Target, the ATP-dependent Clp protease adapter protein ClpS from Micrococcales: MSISTLAEPVEQSAVENSPAQDASGEHPWSVVVWDDPINTMDYVSYVFQSYFGYGKERAEALMLQVHNGGKAVVSRGAREKAETDMMAMHSFGLQATVRKGSDV

Starting antibody Fv: VH: QVQLQQSGPRLVRPSQTLSLTCAISGDSISNGRSAWSWIRQSPSRGLEWLGRTIYKIVWFNDYAVSVKSRITVNPDTSRNQFTLQLNSVTPEDTALYYCARFSGENSPYGLDYWGQGTLVTVSS VL: QSALTQPASVSGSPGQSITISCTGTSSDDRAFLYLTWYQQHPDKAPKVLLYYVNKRASGVSSRFSGSKSGNTASLTISGLQAEDQADYHCSSARMTDSRVFGGGTKLTVL

The site centres on the ClpS loop D35–T40, flanked by helical residues that include Y43, Y46 and H67. Antibody residues carry the prefix VH or VL, and numbering is sequential along each chain. All structures and changes in binding described here are computed, and none is confirmed by measurement. Each variant is made from, and compared with, the best design so far, called the reference.

## VH I57V

Problem: What is the expected affinity change for the VH I57V variant?

Solution: None to speak of. This CDR-H2 isoleucine rests against ClpS Y46, and valine keeps that contact, so the extra methyl group seems dispensable. The starting design remains the reference.

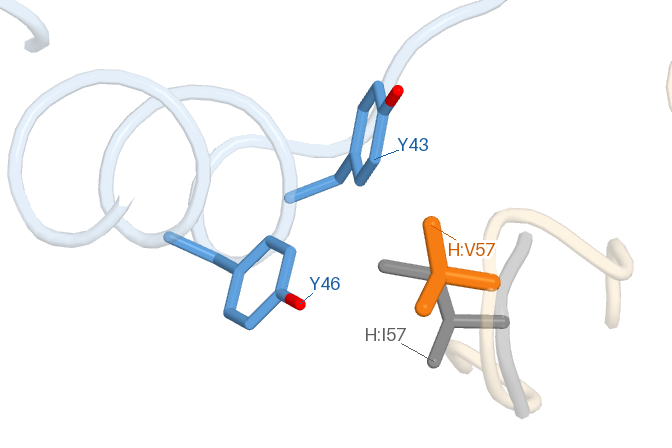
VH I57V beside ClpS Y43 and Y46, with the old side chain gray, the new one orange and target residues blue. Only one of the repeated predictions is pictured each time, with dashes for its possible hydrogen bonds; the description keeps to bonds found in a majority of the models.

## VH G32R

Problem: Is VH G32R predicted to be a gain-of-affinity substitution?

Solution: No, predicted affinity is essentially unchanged. The CDR-H1 glycine has no lasting contact with ClpS, and the variant's pose is too uncertain to show what arginine does.

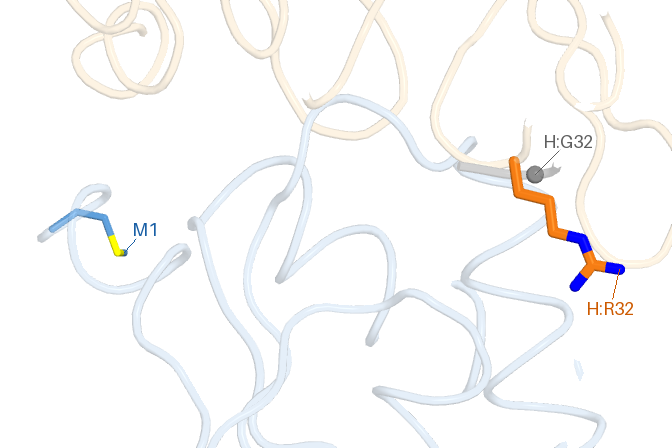
VH G32R with ClpS M1.

## VL A93S

Problem: Good or bad for modelled binding: VL A93S?

Solution: Neither good nor bad. The CDR-L3 alanine only grazes ClpS P37. Serine adds a hydroxyl, but without a reliable pose it is unclear whether that group finds a partner.

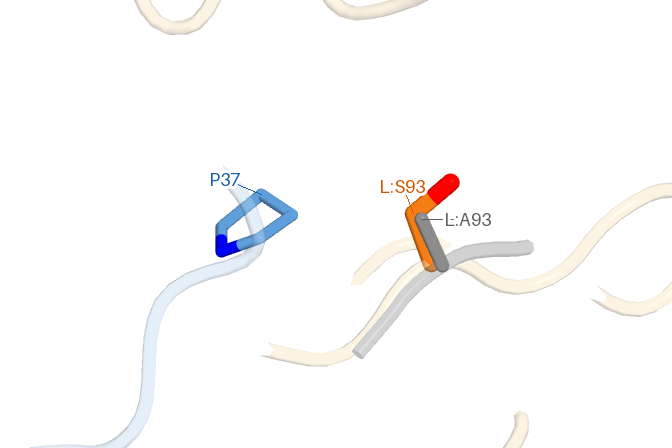
VL A93S with ClpS P37.

## VH N106G

Problem: How is affinity expected to change with VH N106G?

Solution: Hardly at all. The CDR-H3 asparagine brushes ClpS L6, whereas glycine makes no consistent contact. Elsewhere, VL R30 comes to lie against ClpS W34, with no evident net benefit.

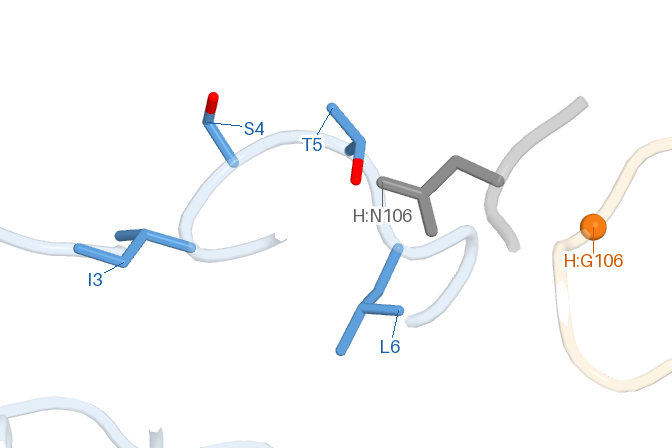
VH N106G with ClpS I3, S4, T5 and L6.

## VH N106L

Problem: Does VH N106L bring a predicted gain in affinity?

Solution: No, it stays about level. Leucine loses the faint touch on ClpS L6 and finds no stable replacement. Since glycine fares similarly, this position probably contributes little.

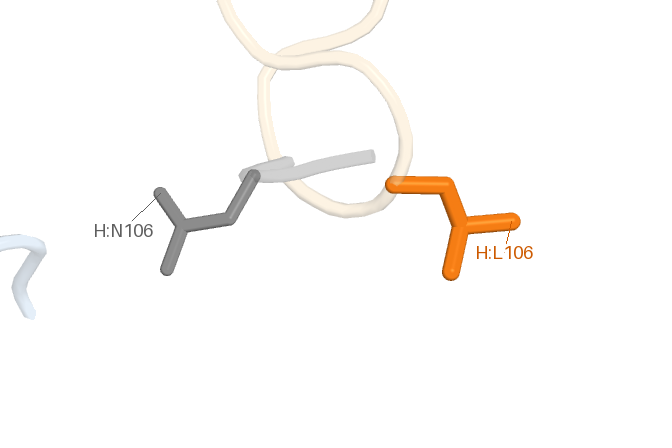
VH N106L, with the old binder overlaid on the new pose and no target residue near enough to draw.

## VL M95K

Problem: Is VL M95K good or bad for predicted binding?

Solution: Neither. The CDR-L3 methionine nestles against ClpS D35, N39 and V44 and shares a backbone hydrogen bond with D36. Lysine merely skims ClpS P37, I38 and H67. The contacts do not explain why this loss is tolerated.

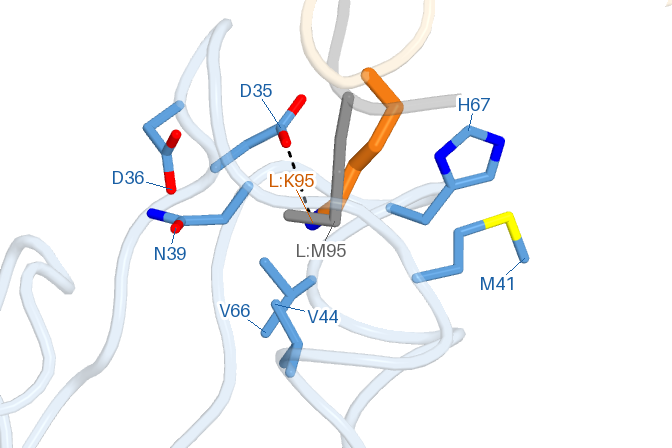
VL M95K with ClpS D35, D36, N39, M41, V44, V66 and H67.

## VL R94T

Problem: What affinity change is expected for VL R94T?

Solution: An increase, and this variant becomes the reference. The CDR-L3 arginine leans on ClpS H67, whereas threonine engages it through a backbone hydrogen bond. The pose shifts: VL R30 now touches and hydrogen-bonds to ClpS H67, VL Y34 bonds to the backbone of ClpS D36, and VL T96 leaves H67. Removing a long, charged side chain may let the VL loops settle more favorably.

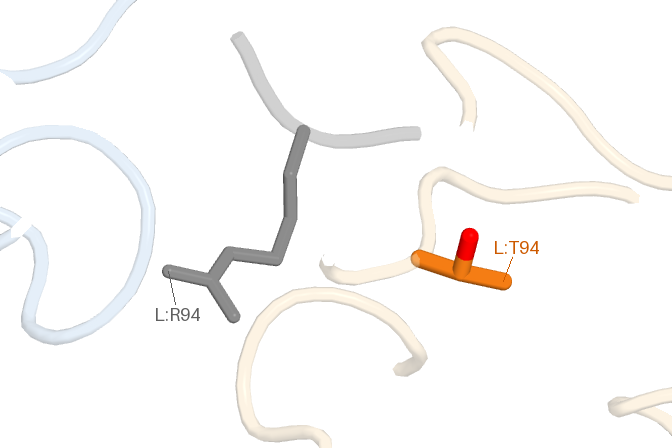
VL R94T, with the old binder overlaid on the new pose and no target residue near enough to draw.

## VH K56T

Problem: Is VH K56T a gain-of-affinity substitution in the model?

Solution: No, it sharply reduces predicted affinity. The CDR-H2 lysine hydrogen-bonds to ClpS N39 and lies against Y43. Threonine is probably too short to do both jobs, though the variant has no dependable pose.

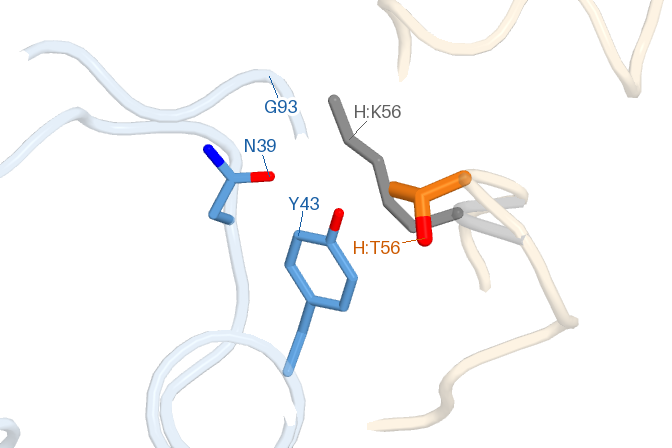
VH K56T overlaid on the reference pose, with ClpS N39, Y43 and G93.

## VL M95N

Problem: Good or bad for computed binding: VL M95N?

Solution: Neither good nor bad. In the shifted reference, methionine contacts ClpS N68, while asparagine instead makes a backbone hydrogen bond to ClpS H67. The exchange appears even, and methionine stays.

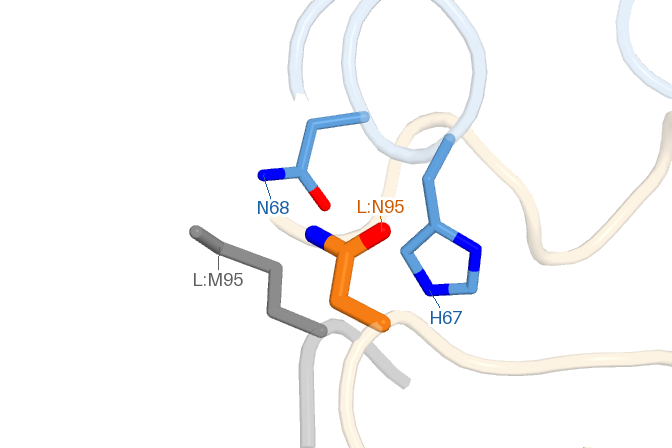
VL M95N with ClpS H67 and N68.

## VH K56F

Problem: What is the expected affinity change for VH K56F?

Solution: A large decrease. Phenylalanine could in principle pack with ClpS Y43, but its ring cannot replace lysine's hydrogen bond to ClpS N39. The pose is uncertain, yet this result and threonine's together suggest a need for flexible reach and a polar tip.

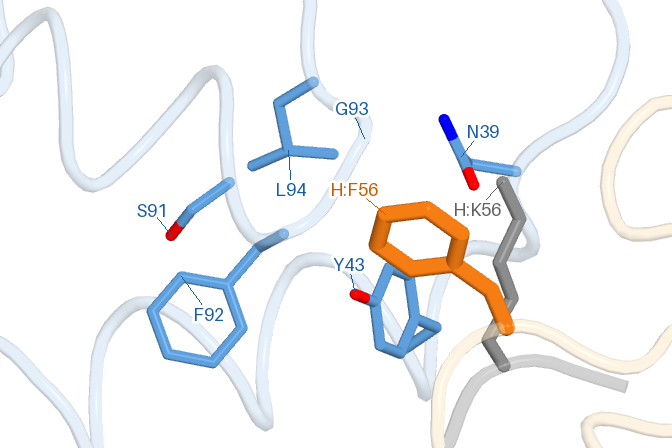
VH K56F overlaid on the reference pose, with ClpS N39, Y43 and S91–L94.

## VH S34V

Problem: Is VH S34V expected to gain affinity?

Solution: No, predicted affinity falls steeply. The CDR-H1 serine lightly touches ClpS I38. Branched valine may crowd this spot, or the hydroxyl may matter, but no trustworthy pose settles the question.

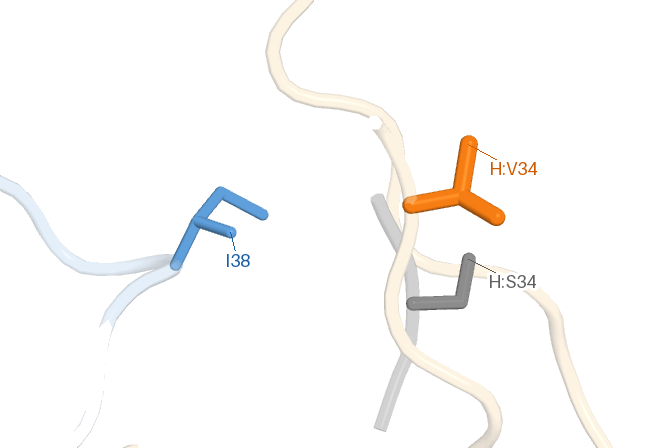
VH S34V with ClpS I38.

## VH F102S

Problem: Good or bad for predicted binding: VH F102S?

Solution: Very bad. The CDR-H3 phenylalanine covers ClpS P37 and I38, the loop's nonpolar centre. Small, polar serine presumably gives up that hydrophobic packing, although the variant cannot be placed with confidence.

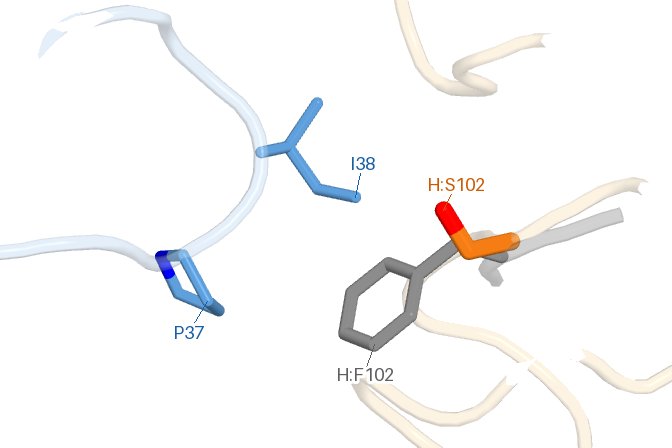
VH F102S with ClpS P37 and I38.

## VH I54V

Problem: How is affinity expected to change with VH I54V?

Solution: It decreases. The CDR-H2 isoleucine packs against ClpS I38, which the shorter valine scarcely reaches. VL Y34 also loses its hydrogen bond to the ClpS D36 backbone. Unlike at VH 57, a single methyl group seems to matter here.

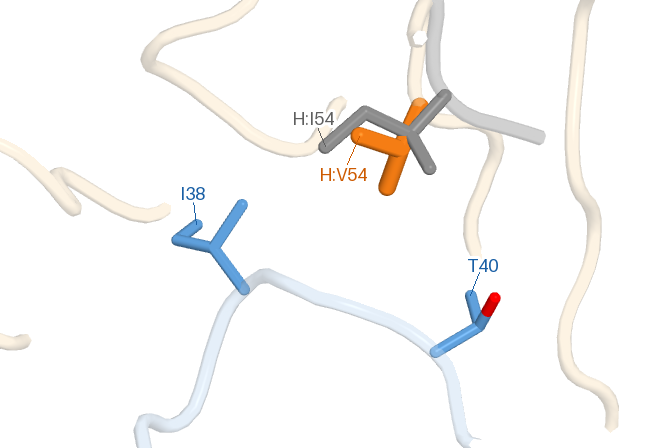
VH I54V with ClpS I38 and T40.

## VH R52I

Problem: Is VH R52I a predicted gain-of-affinity substitution?

Solution: No, it reduces modelled affinity. The CDR-H2 arginine hydrogen-bonds to the backbone of ClpS P37 and I38. Isoleucine's side chain cannot donate such bonds, a likely cause of the decline, though its pose is unresolved.

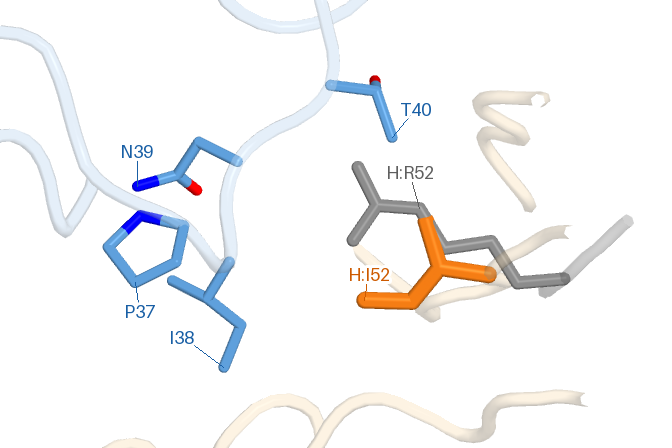
VH R52I with ClpS P37, I38, N39 and T40.

## VH I54M

Problem: Is VH I54M good or bad for modelled binding?

Solution: Bad. Methionine is hydrophobic too, but longer and more flexible than the isoleucine resting on ClpS I38. No reliable pose emerges. Since valine also does worse, shape probably counts as well as nonpolar character.

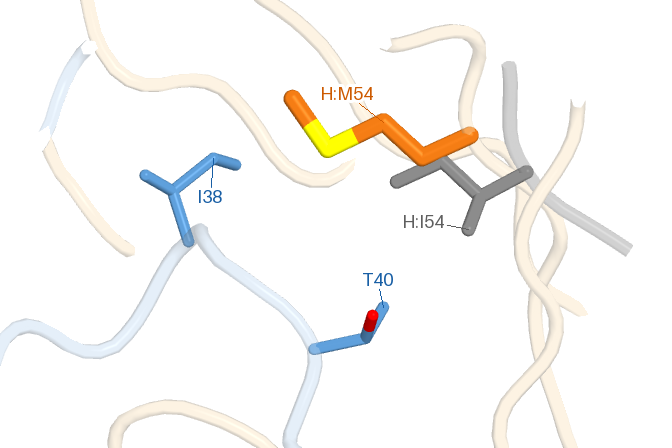
VH I54M with ClpS I38 and T40.

## VH V58M

Problem: What affinity change is expected for VH V58M?

Solution: An increase. The CDR-H2 valine has no persistent target contact, while methionine reaches ClpS Y46. Its longer, sulfur-containing side chain suits an aromatic ring and plausibly extends the nonpolar interface. VH V58M joins VL R94T in the reference.

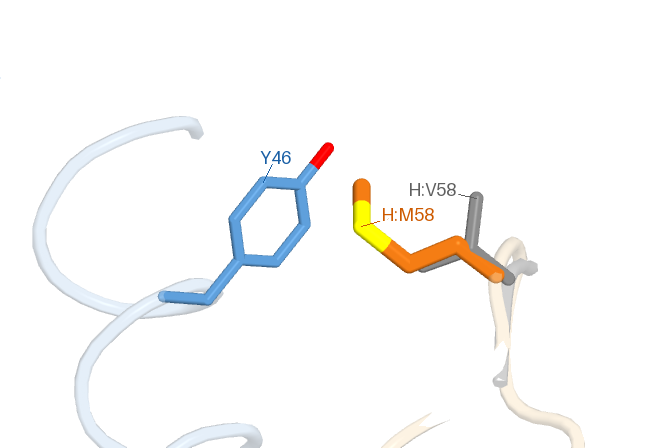
VH V58M with ClpS Y46.

## VL D29V

Problem: Does VL D29V bring a predicted gain in affinity?

Solution: Yes, predicted affinity improves, and the substitution is kept. Neither aspartate nor valine holds a steady contact with ClpS from this CDR-L1 position. The pose shifts, however, bringing VH F60 against ClpS T40 and giving VL M95 a backbone hydrogen bond to ClpS H67. The benefit seems indirect, perhaps arising from altered loop shape or the removal of a negative charge.

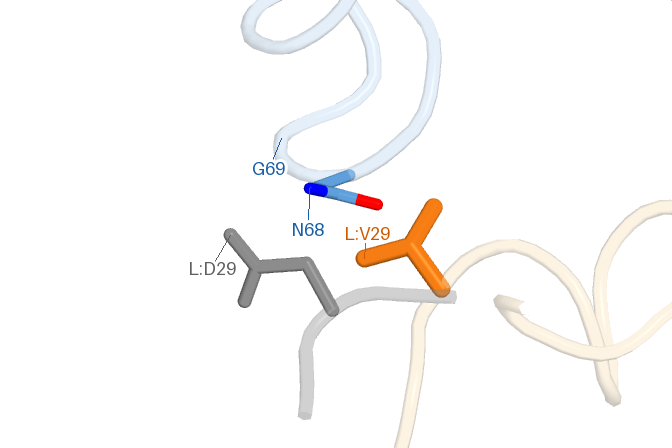
VL D29V with ClpS N68 and G69.

## The resulting design

The best design is VL R94T + VH V58M + VL D29V: VH: QVQLQQSGPRLVRPSQTLSLTCAISGDSISNGRSAWSWIRQSPSRGLEWLGRTIYKIMWFNDYAVSVKSRITVNPDTSRNQFTLQLNSVTPEDTALYYCARFSGENSPYGLDYWGQGTLVTVSS VL: QSALTQPASVSGSPGQSITISCTGTSSDVRAFLYLTWYQQHPDKAPKVLLYYVNKRASGVSSRFSGSKSGNTASLTISGLQAEDQADYHCSSATMTDSRVFGGGTKLTVL

It is predicted to bind far better than the starting Fv, with moderate confidence in the modelled interface.

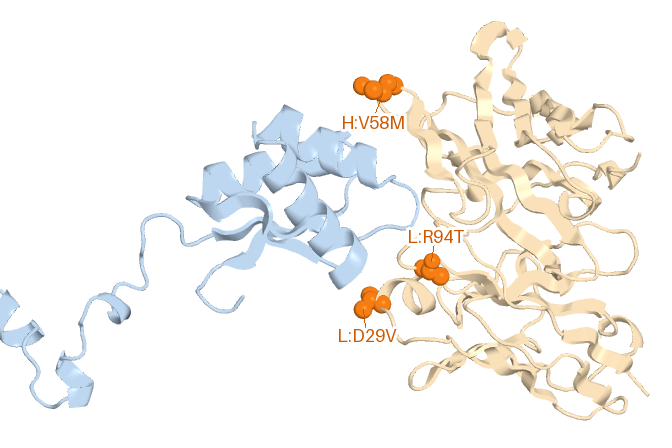
The final complex, with ClpS pale blue, the Fv pale orange and side chains that differ from the start as orange spheres.

## What ClpS wants from a binder

The predictions favor well-fitted nonpolar side chains around ClpS P37 and I38, namely an aromatic ring at VH 102 and isoleucine at VH 54, with small serine nearby at VH 34. They also favor long hydrogen-bond donors: VH R52 for the loop's backbone and VH K56 for ClpS N39. VH F60, VH Y109, VL R30 and VL Y34 complete much of the modelled interface, but no variant tests them.

Predicted gains lie around this core: methionine at VH 58 to reach ClpS Y46, threonine in place of arginine at VL 94, and valine in place of aspartate at VL 29. The last two lack steady target contacts in the final model and may act through the pose. VH 32, 57 and 106 and VL 93 and 95 tolerate the substitutions tried without benefit.

The predictions argue against removing the core's donors or its phenylalanine ring, reshaping VH I54, or putting a bulkier nonpolar side chain at VH 34.